Engineer: What is the target?

Analyst: A DUF1508 domain-containing protein from Nitrospirota, or possibly one domain of it. The site spans a helix face, nearby strands and loops. Every structure and outcome here is a prediction, with no measured binding behind it.

Engineer: The target sequence is: MTQSVTYKGYTIQPAPRHLVDTGQWELNVFISWITEDGEDSRHFVKTGRYATEEEATAQCIVYGRQIVDGQVPGSSVG

The starting antibody Fv is: VH: EVQLVESGGGLIQPGGSLRLSCVVSGFTRKNYHMSWIRQAPGKGLEWVSVISYGDIREYADSVKGRFTISRDSSQNTLYLQMNSLRAEDTAVYYCARDMLDGAAWGQGTLVTVSS VL: DIQMTQSPSPLSASVGDRVTITCQASQDIFIFVNWYQQKPGKAPKLLIHDTNTLQAGVPSRFSGSGSGTDFTFTISSLQPEDIATYYCQQDLNDPLTFGGGTKVEIK

The predicted pose of the binder on its target:
């Protein structure tokens, strides 16, 4: 169960997925925003090791914020 | 090293308009989020609006439709256009850089909305 | 909107005391709480972001903890210069909202 959040006018949708084979989490993050042409959306992903889905969800939100802030090389919403 | 200076506050009657300015200096990067936060006299803090470096804008419900945030990146200036002002808009208005590496705040400009 | 309920307010303590301020969110905000200090006549200053991460230059006597809906801000040994009003603020979802503030005084 994942819940979207609004950050700086962007919608961040966390979608963490547990990777059974590696014991890691795939932090899937969808970021969307409204333009004159309608809704734009981008998908970003990274992996990490976390104890719970709740922790992975929080880290998805952290990751999405970093992308919106322009702090992730090669990943942006602008 | 980052400096933010607000101006444009003053005394205005209800229904009036004001435009606040915030001049930003000391930045080496052009891409930053900017926010307006206000504080009514003797009261707590209230977030008013944000503009992202991608020019996405968000407003508090209490000001939506009346206030417009904008910026002129060539002048490093943030604006808040305030229309249809009400007594409850009376506050010190701060501009702030809203970044994970720390928020920098100006010293504020007072807006008083009174008959 | 996410409401932030802050207590106590006001708070009186002696120099050297451990001061604890709590903040409760109206819904789960995971770790996304910030803490600000505001001295009279000054703009607020961010001390802690994301529950427990201190801003550069902030003394180590300041700390934070919690998750979910219940968060705590602590001054381990109150100093005279810590007289200020302290605010929690949720940073999960726009619009960002603040607690009502806790004025810390020396008794």
């Amino acid at each position: 169960m994942t819940q979207s959040v609004t950050y700086k006018g962007y919608t961040i949708q966390p979608a963490p997925r547990h990777l059974v084979d590696t014991g890691q989490w795939e932090l899937n993050v969808f970021i969307s925003w409204i333009t004159e042409d309608g809704e734009d959306s981008r998908h970003f992903v990274k992996t990490g090791r976390y104890a719970t889905e709740e922790e992975a969800t929080a880290q998805c939100i952290v990751y999405g914020r970093q992308i919106v802030d322009g702090q992730v090389p090669g990943s942006s919403v602008g | 090293e980052v400096q933010l200076v607000e101006s444009g506050g003053g005394l205005i009657q209800p229904g009036g308009s004001l435009r606040l300015s915030c001049v930003v200096s000391g930045f080496t990067r052009k891409n930053y989020h900017m926010s307006w936060i206000r504080q009514a006299p003797g009261k707590g803090l209230e977030w008013v609006s944000v503009i992202s470096y991608g020019d996405i804008r968000e407003y508090a419900d209490s000001v939506k439709g009346r206030f417009t945030i904008s910026r002129d990146s060539s002048q490093n200036t943030l604006y808040l256009q305030m229309n249809s002002l009400r007594a409850e808009d009376t506050a010190v208005y701060y501009c702030a850089r809203d970044m994970l590496d720390g928020a920098a705040w100006g010293q504020g400009t007072l807006v008083t909305v009174s008959s | 909107d996410i409401q932030m309920t802050q207590s106590p307010s006001p708070l009186s303590a002696s120099v050297g005391d451990r001061v604890t301020i709590t903040c409760q969110a109206s819904q789960d905000i995971f770790i996304f709480v910030n803490w600000y200090q505001q001295k009279p006549g000054k703009a607020p200053k961010l001390l802690i972001h994301d529950t427990n991460t201190l801003q550069a230059g902030v003394p180590s006597r300041f700390s934070g903890s919690g998750s979910g809906t219940d968060f705590t801000f602590t001054i381990s040994s109150l100093q005279p210069e810590d007289i200020a009003t302290y605010y929690c603020q949720q940073d999960l979802n726009d619009p960002l909202t603040f607690g009502g503030g806790t004025k810390v005084e020396i008794k």

How do they meet?

Analyst: Numbering is sequential along each chain; antibody residues are marked heavy or light, and the rest are the target's. Light Phe30 and Phe32 lie on the helix around Ile61, light Asp91 pairs with Arg65, and light CDR3 follows the strand at Thr6. The heavy chain surrounds the Lys8 loop and reaches Asp69.

Engineer: What does light N93D do?

Analyst: The predicted effect is strongly positive. Like the asparagine, this CDR3 aspartate hydrogen-bonds to the Thr6 backbone, but it also rests against Val5. A closer fit to the strand may contribute, though the contacts change little for so large a gain. This becomes the working design.

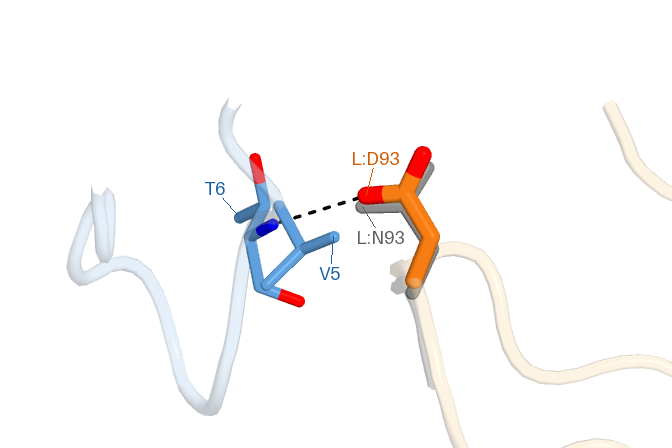
Light N93D beside Val5 and Thr6, with the old side chain gray, the new one orange and target residues blue. These views use one predicted model apiece and draw its polar contacts as dashes; the text counts only contacts that most of the models share.

Engineer: What about heavy I56V with light F32N, D50E and D93T?

Analyst: The combination is predicted to impair binding severely, and no reliable pose emerges. Trimming heavy Ile56 could loosen packing on Gly9, Tyr10 and Trp33, and replacing light Phe32 removes a ring from the helix, but no single mutation can be blamed.

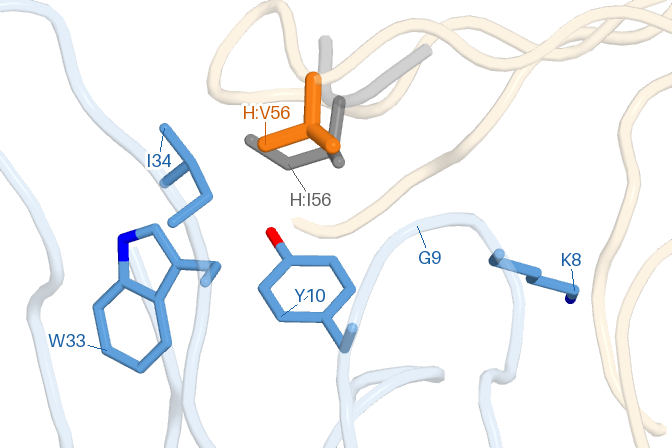
Heavy I56V with Lys8, Gly9, Tyr10, Trp33 and Ile34.

Engineer: And heavy E58H, in CDR2?

Analyst: The modelled interaction gets weaker. Histidine still touches Gly9 but lacks the glutamate's hydrogen bond to that backbone, which light Asp94 now bonds to instead.

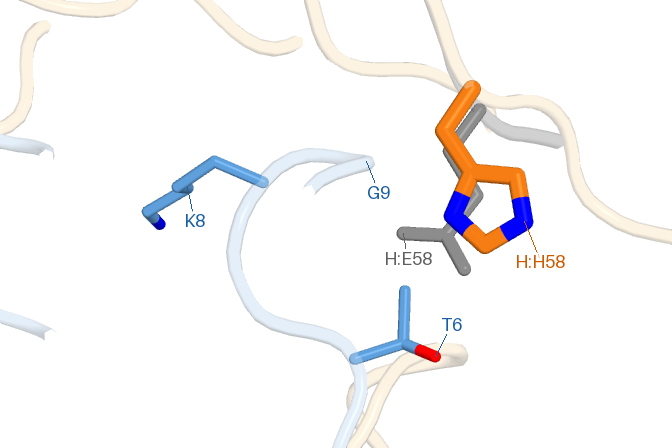
Heavy E58H with Thr6, Lys8 and Gly9.

Engineer: How does heavy E58N compare?

Analyst: Predicted binding is about level with the working design, which stays. Asparagine also keeps the Gly9 contact and loses the hydrogen bond, so that loss alone cannot explain histidine's result. Perhaps the ring fits less well.

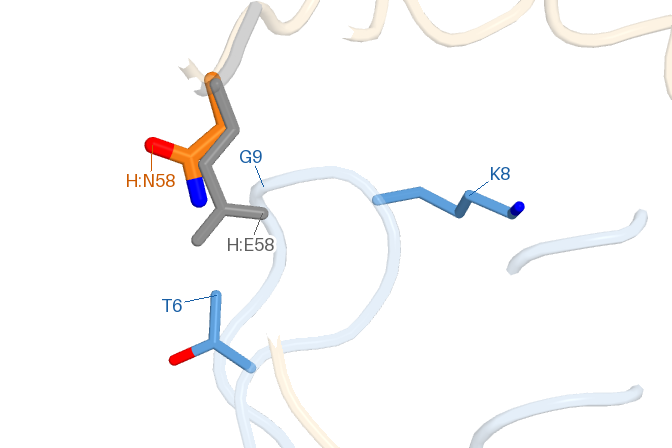
Heavy E58N with Thr6, Lys8 and Gly9.

Engineer: What happens with light D93S?

Analyst: It is strongly disfavored by the calculation. Serine preserves the Thr6 backbone bond but gives up Val5, and heavy Glu58 loses touch with Gly9. Since asparagine also made that bond, aspartate's advantage probably lies in its packing or charge.

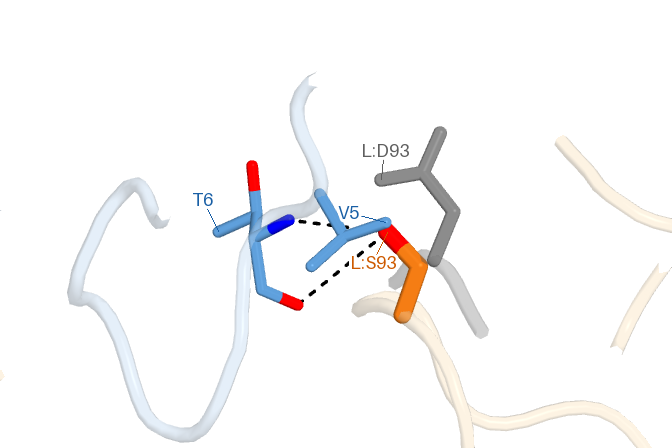
Light D93S with Val5 and Thr6.

Engineer: Suppose the candidate has heavy S52Q, I56L and D98P, plus light D28R?

Analyst: The predicted effect is very negative, leaving no trustworthy pose. Arginine would remove the like-charge pairing of light Asp28 with Glu54, but the other mutations disturb the Tyr10 contacts and put a rigid proline in heavy CDR3. Their effects cannot be separated here.

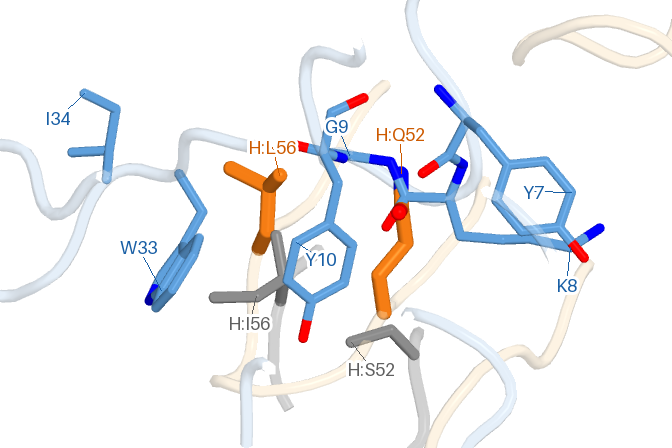
Heavy I56L and S52Q, laid onto the earlier design's pose, with Tyr7, Lys8, Gly9, Tyr10, Trp33 and Ile34.

Engineer: And heavy H33E and L100R with light F32W and D93Y?

Analyst: That set is computed to be highly unfavorable, and the pose shifts. Heavy Glu33 lacks the histidine's bond to Asp69, heavy Arg100 brings positive charge near Arg65, and light Tyr93 loses the Thr6 bond. Light Trp32 keeps the phenylalanine's helix contacts, but its own effect is unknown.

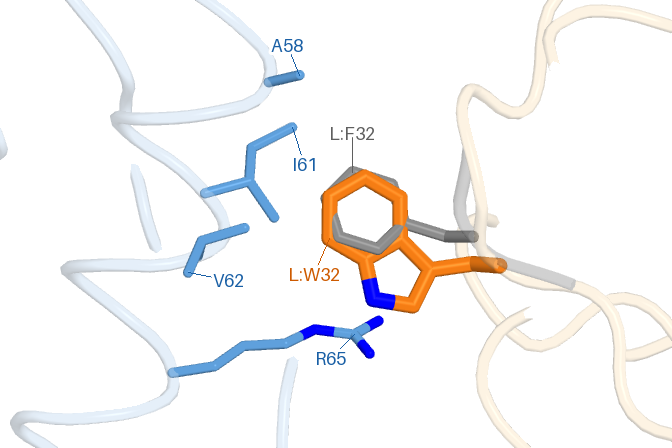
Light F32W with Ala58, Ile61, Val62 and Arg65.

Engineer: What does light F32E do alone?

Analyst: The modelled interaction gets much weaker. This CDR1 glutamate gains a salt bridge to Arg65 but abandons Ala58, Ile61 and Val62, while light Phe30 also loses some helix contact. An exposed charge pair apparently cannot replace a ring covering that hydrophobic patch.

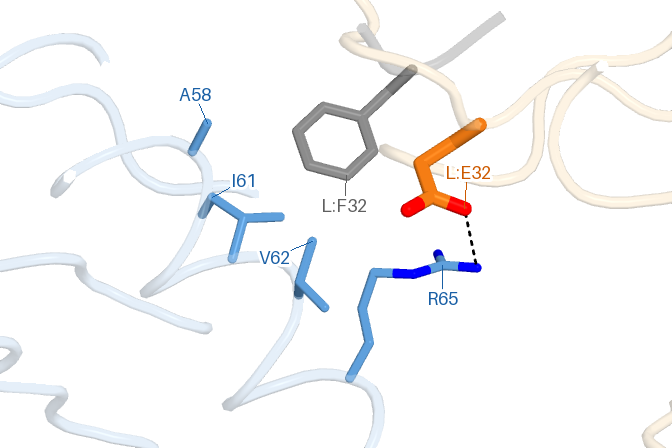
Light F32E with Ala58, Ile61, Val62 and Arg65.

Engineer: How about heavy L100S, in CDR3?

Analyst: It is predicted to improve binding. Leucine only grazes Asp69 and Gln71, whereas serine settles against Tyr7 and Arg65, with backbone hydrogen bonds to Tyr7 and Asp69 and a further bond to Asp69. The small polar residue seems to let the loop approach more closely. It joins the working design.

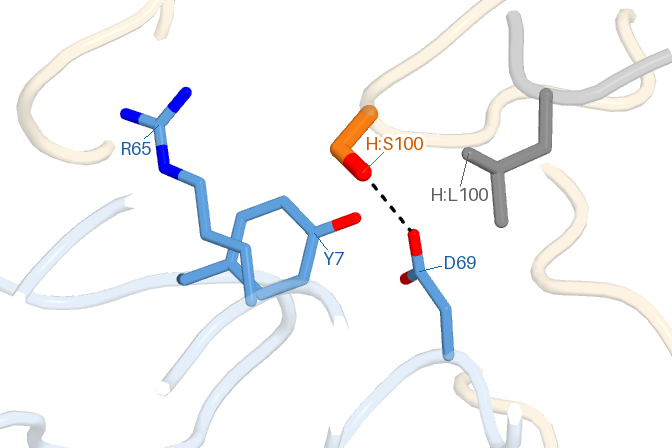
Heavy L100S with Tyr7, Arg65 and Asp69, the old binder laid onto the new pose.

Engineer: And heavy H33Y, in CDR1?

Analyst: The calculation disfavors it heavily and finds no dependable pose. Histidine sits against Lys8, Val68 and Asp69 and hydrogen-bonds to Asp69. The longer tyrosine may be unable to fit there and keep that bond.

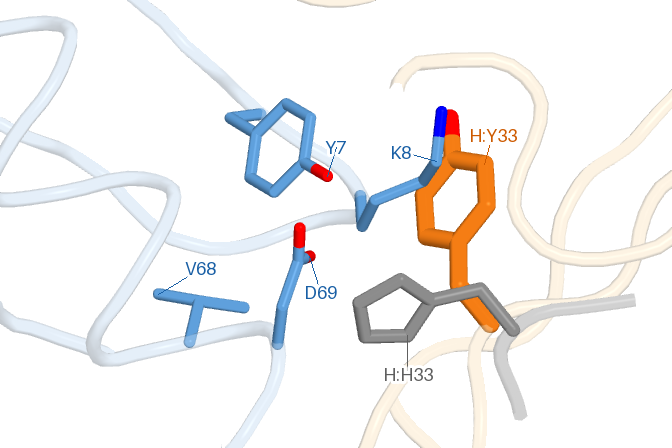
Heavy H33Y, laid onto the earlier design's pose, with Tyr7, Lys8, Val68 and Asp69.

Engineer: What about light D91E?

Analyst: The predicted effect is roughly neutral, so it is not adopted. Glutamate keeps the Arg65 salt bridge and adds one to Lys8, but the backbone hydrogen bond to Arg65 goes. The gain and loss may cancel.

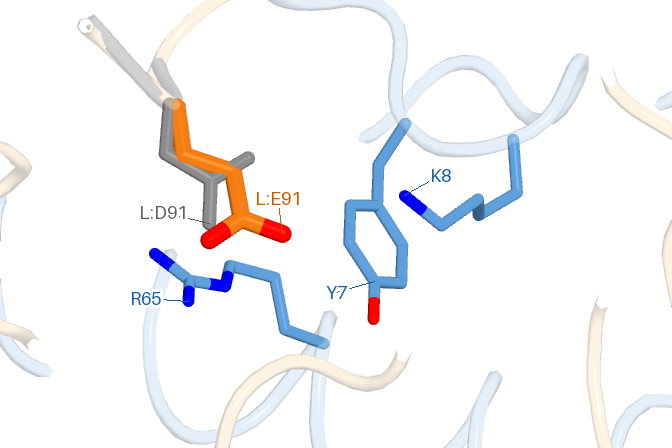
Light D91E with Tyr7, Lys8 and Arg65.

Engineer: Take heavy V50E, M99H and S100R with light F30T. What follows?

Analyst: A large negative effect is predicted, with no credible pose. The candidate replaces the heavy Ser100 that bonds to Asp69, puts a charge where heavy Val50 meets Lys8, and strips light Phe30's ring from the helix. Any of the mutations could contribute.

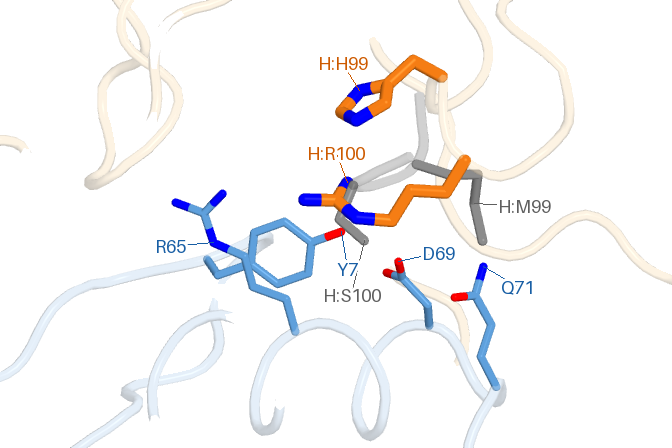
Heavy S100R and M99H, laid onto the earlier design's pose, with Tyr7, Arg65, Asp69 and Gln71.

Engineer: And heavy D98E, in CDR3?

Analyst: The modelled interaction is essentially unchanged, and the working design stands. The Lys8 salt bridge survives, although the packing there and light Asp91's backbone bond to Arg65 are lost. Charge seems to matter more than length here.

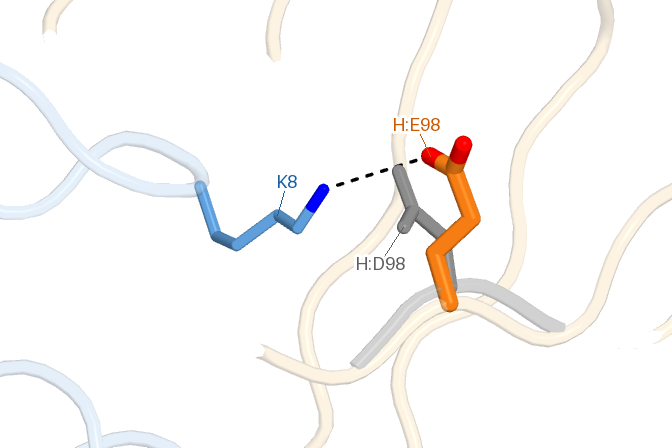
Heavy D98E with Lys8.

Engineer: What of heavy G54K and S100L with light D50I and D94E?

Analyst: Together they are computed to be favorable. Heavy Lys54 reaches where glycine could not, bonding to the Val77 backbone and touching Gly78. Light Glu94 keeps the aspartate's Thr6 and Lys8 bonds, adds one to the Gly9 backbone and packs against Tyr7 and Lys8. Light Ile50, like its predecessor, scarcely meets Arg65, and the restored heavy Leu100 gives up serine's hydrogen bonds. The new contacts may outweigh that loss, but the credit belongs to the set, and all of it enters the working design.

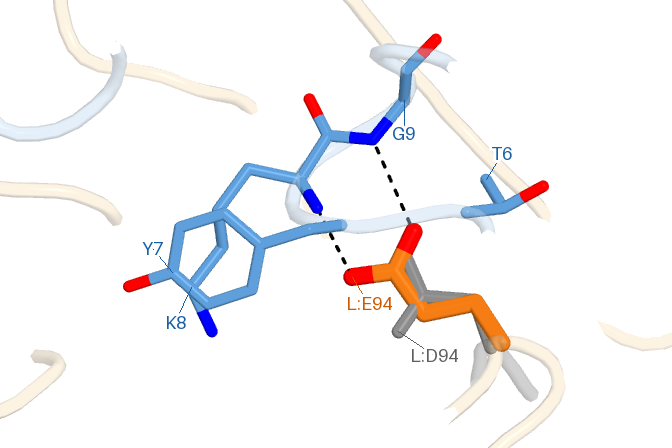
Light D94E with Thr6, Tyr7, Lys8 and Gly9.

Engineer: How does heavy S52N fare, in CDR2?

Analyst: It is predicted to impair binding greatly. Serine now only brushes Lys8 and Tyr10. Asparagine gains a bond to the Lys8 backbone, but heavy Tyr53 comes away from Asp69 and Gly70, and light Glu94 stops packing on Lys8. The added bulk may displace its neighbors.

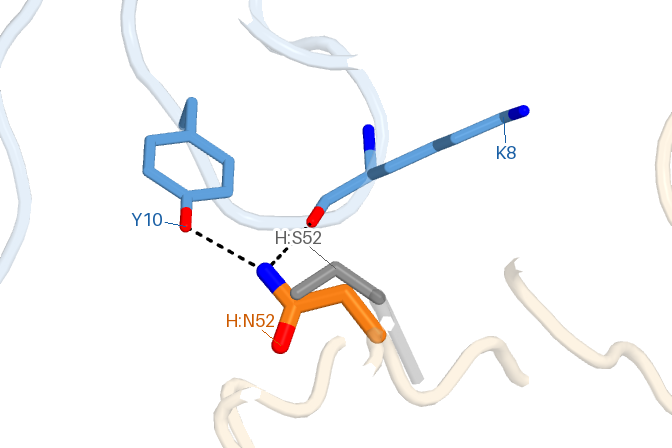
Heavy S52N with Lys8 and Tyr10.

Engineer: And heavy S52Q by itself?

Analyst: The modelled interaction is far weaker, and no convincing pose remains. Glutamine is longer still, which fits the idea of a cramped position. It may also have contributed to the earlier combination's result.

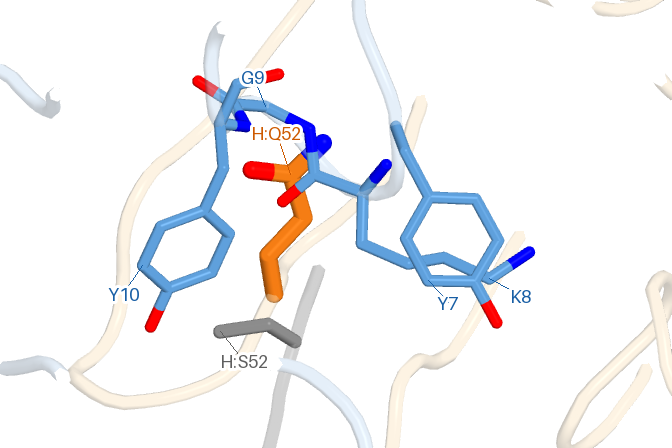
Heavy S52Q, laid onto the earlier design's pose, with Tyr7, Lys8, Gly9 and Tyr10.

Engineer: Which design comes out best overall?

Analyst: The one carrying heavy G54K and light D50I, N93D and D94E, with heavy Leu100 as at the start. Its interface is confidently modelled, and its predicted binding is far better than the starting design's.

Its sequence is: VH: EVQLVESGGGLIQPGGSLRLSCVVSGFTRKNYHMSWIRQAPGKGLEWVSVISYKDIREYADSVKGRFTISRDSSQNTLYLQMNSLRAEDTAVYYCARDMLDGAAWGQGTLVTVSS VL: DIQMTQSPSPLSASVGDRVTITCQASQDIFIFVNWYQQKPGKAPKLLIHITNTLQAGVPSRFSGSGSGTDFTFTISSLQPEDIATYYCQQDLDEPLTFGGGTKVEIK

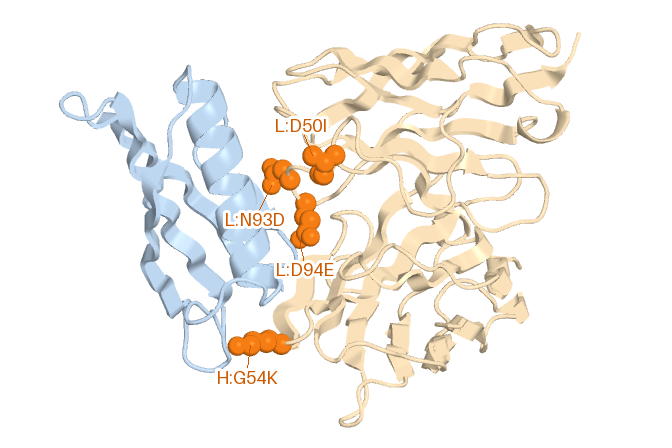
The final complex, with the target pale blue, the binder pale orange and side chains that differ from the start as orange spheres.

Engineer: So what does this target want from a binder?

Analyst: The predictions favor aromatic cover on the helix around Ile61, from light Phe30 and Phe32, and acidic partners for Arg65 and Lys8 at light 91 and heavy 98, where aspartate and glutamate do about equally well. Along the backbone from Thr6 to Gly9, they favor light Asp93, with light Glu94 beside it in the best design. Heavy His33 bonds to Asp69, heavy Ile56 covers Tyr10 and Trp33, and heavy Lys54 extends the interface to Val77, though lysine's benefit is not isolated. Serine at heavy 100 is favored as a single mutation, yet the best design does without it.

The calculation disfavors enlarging heavy Ser52, tyrosine at heavy 33, histidine at heavy 58, serine at light 93 and trading light Phe32 for an acid. Here, a new hydrogen bond or salt bridge does not appear to repay lost packing.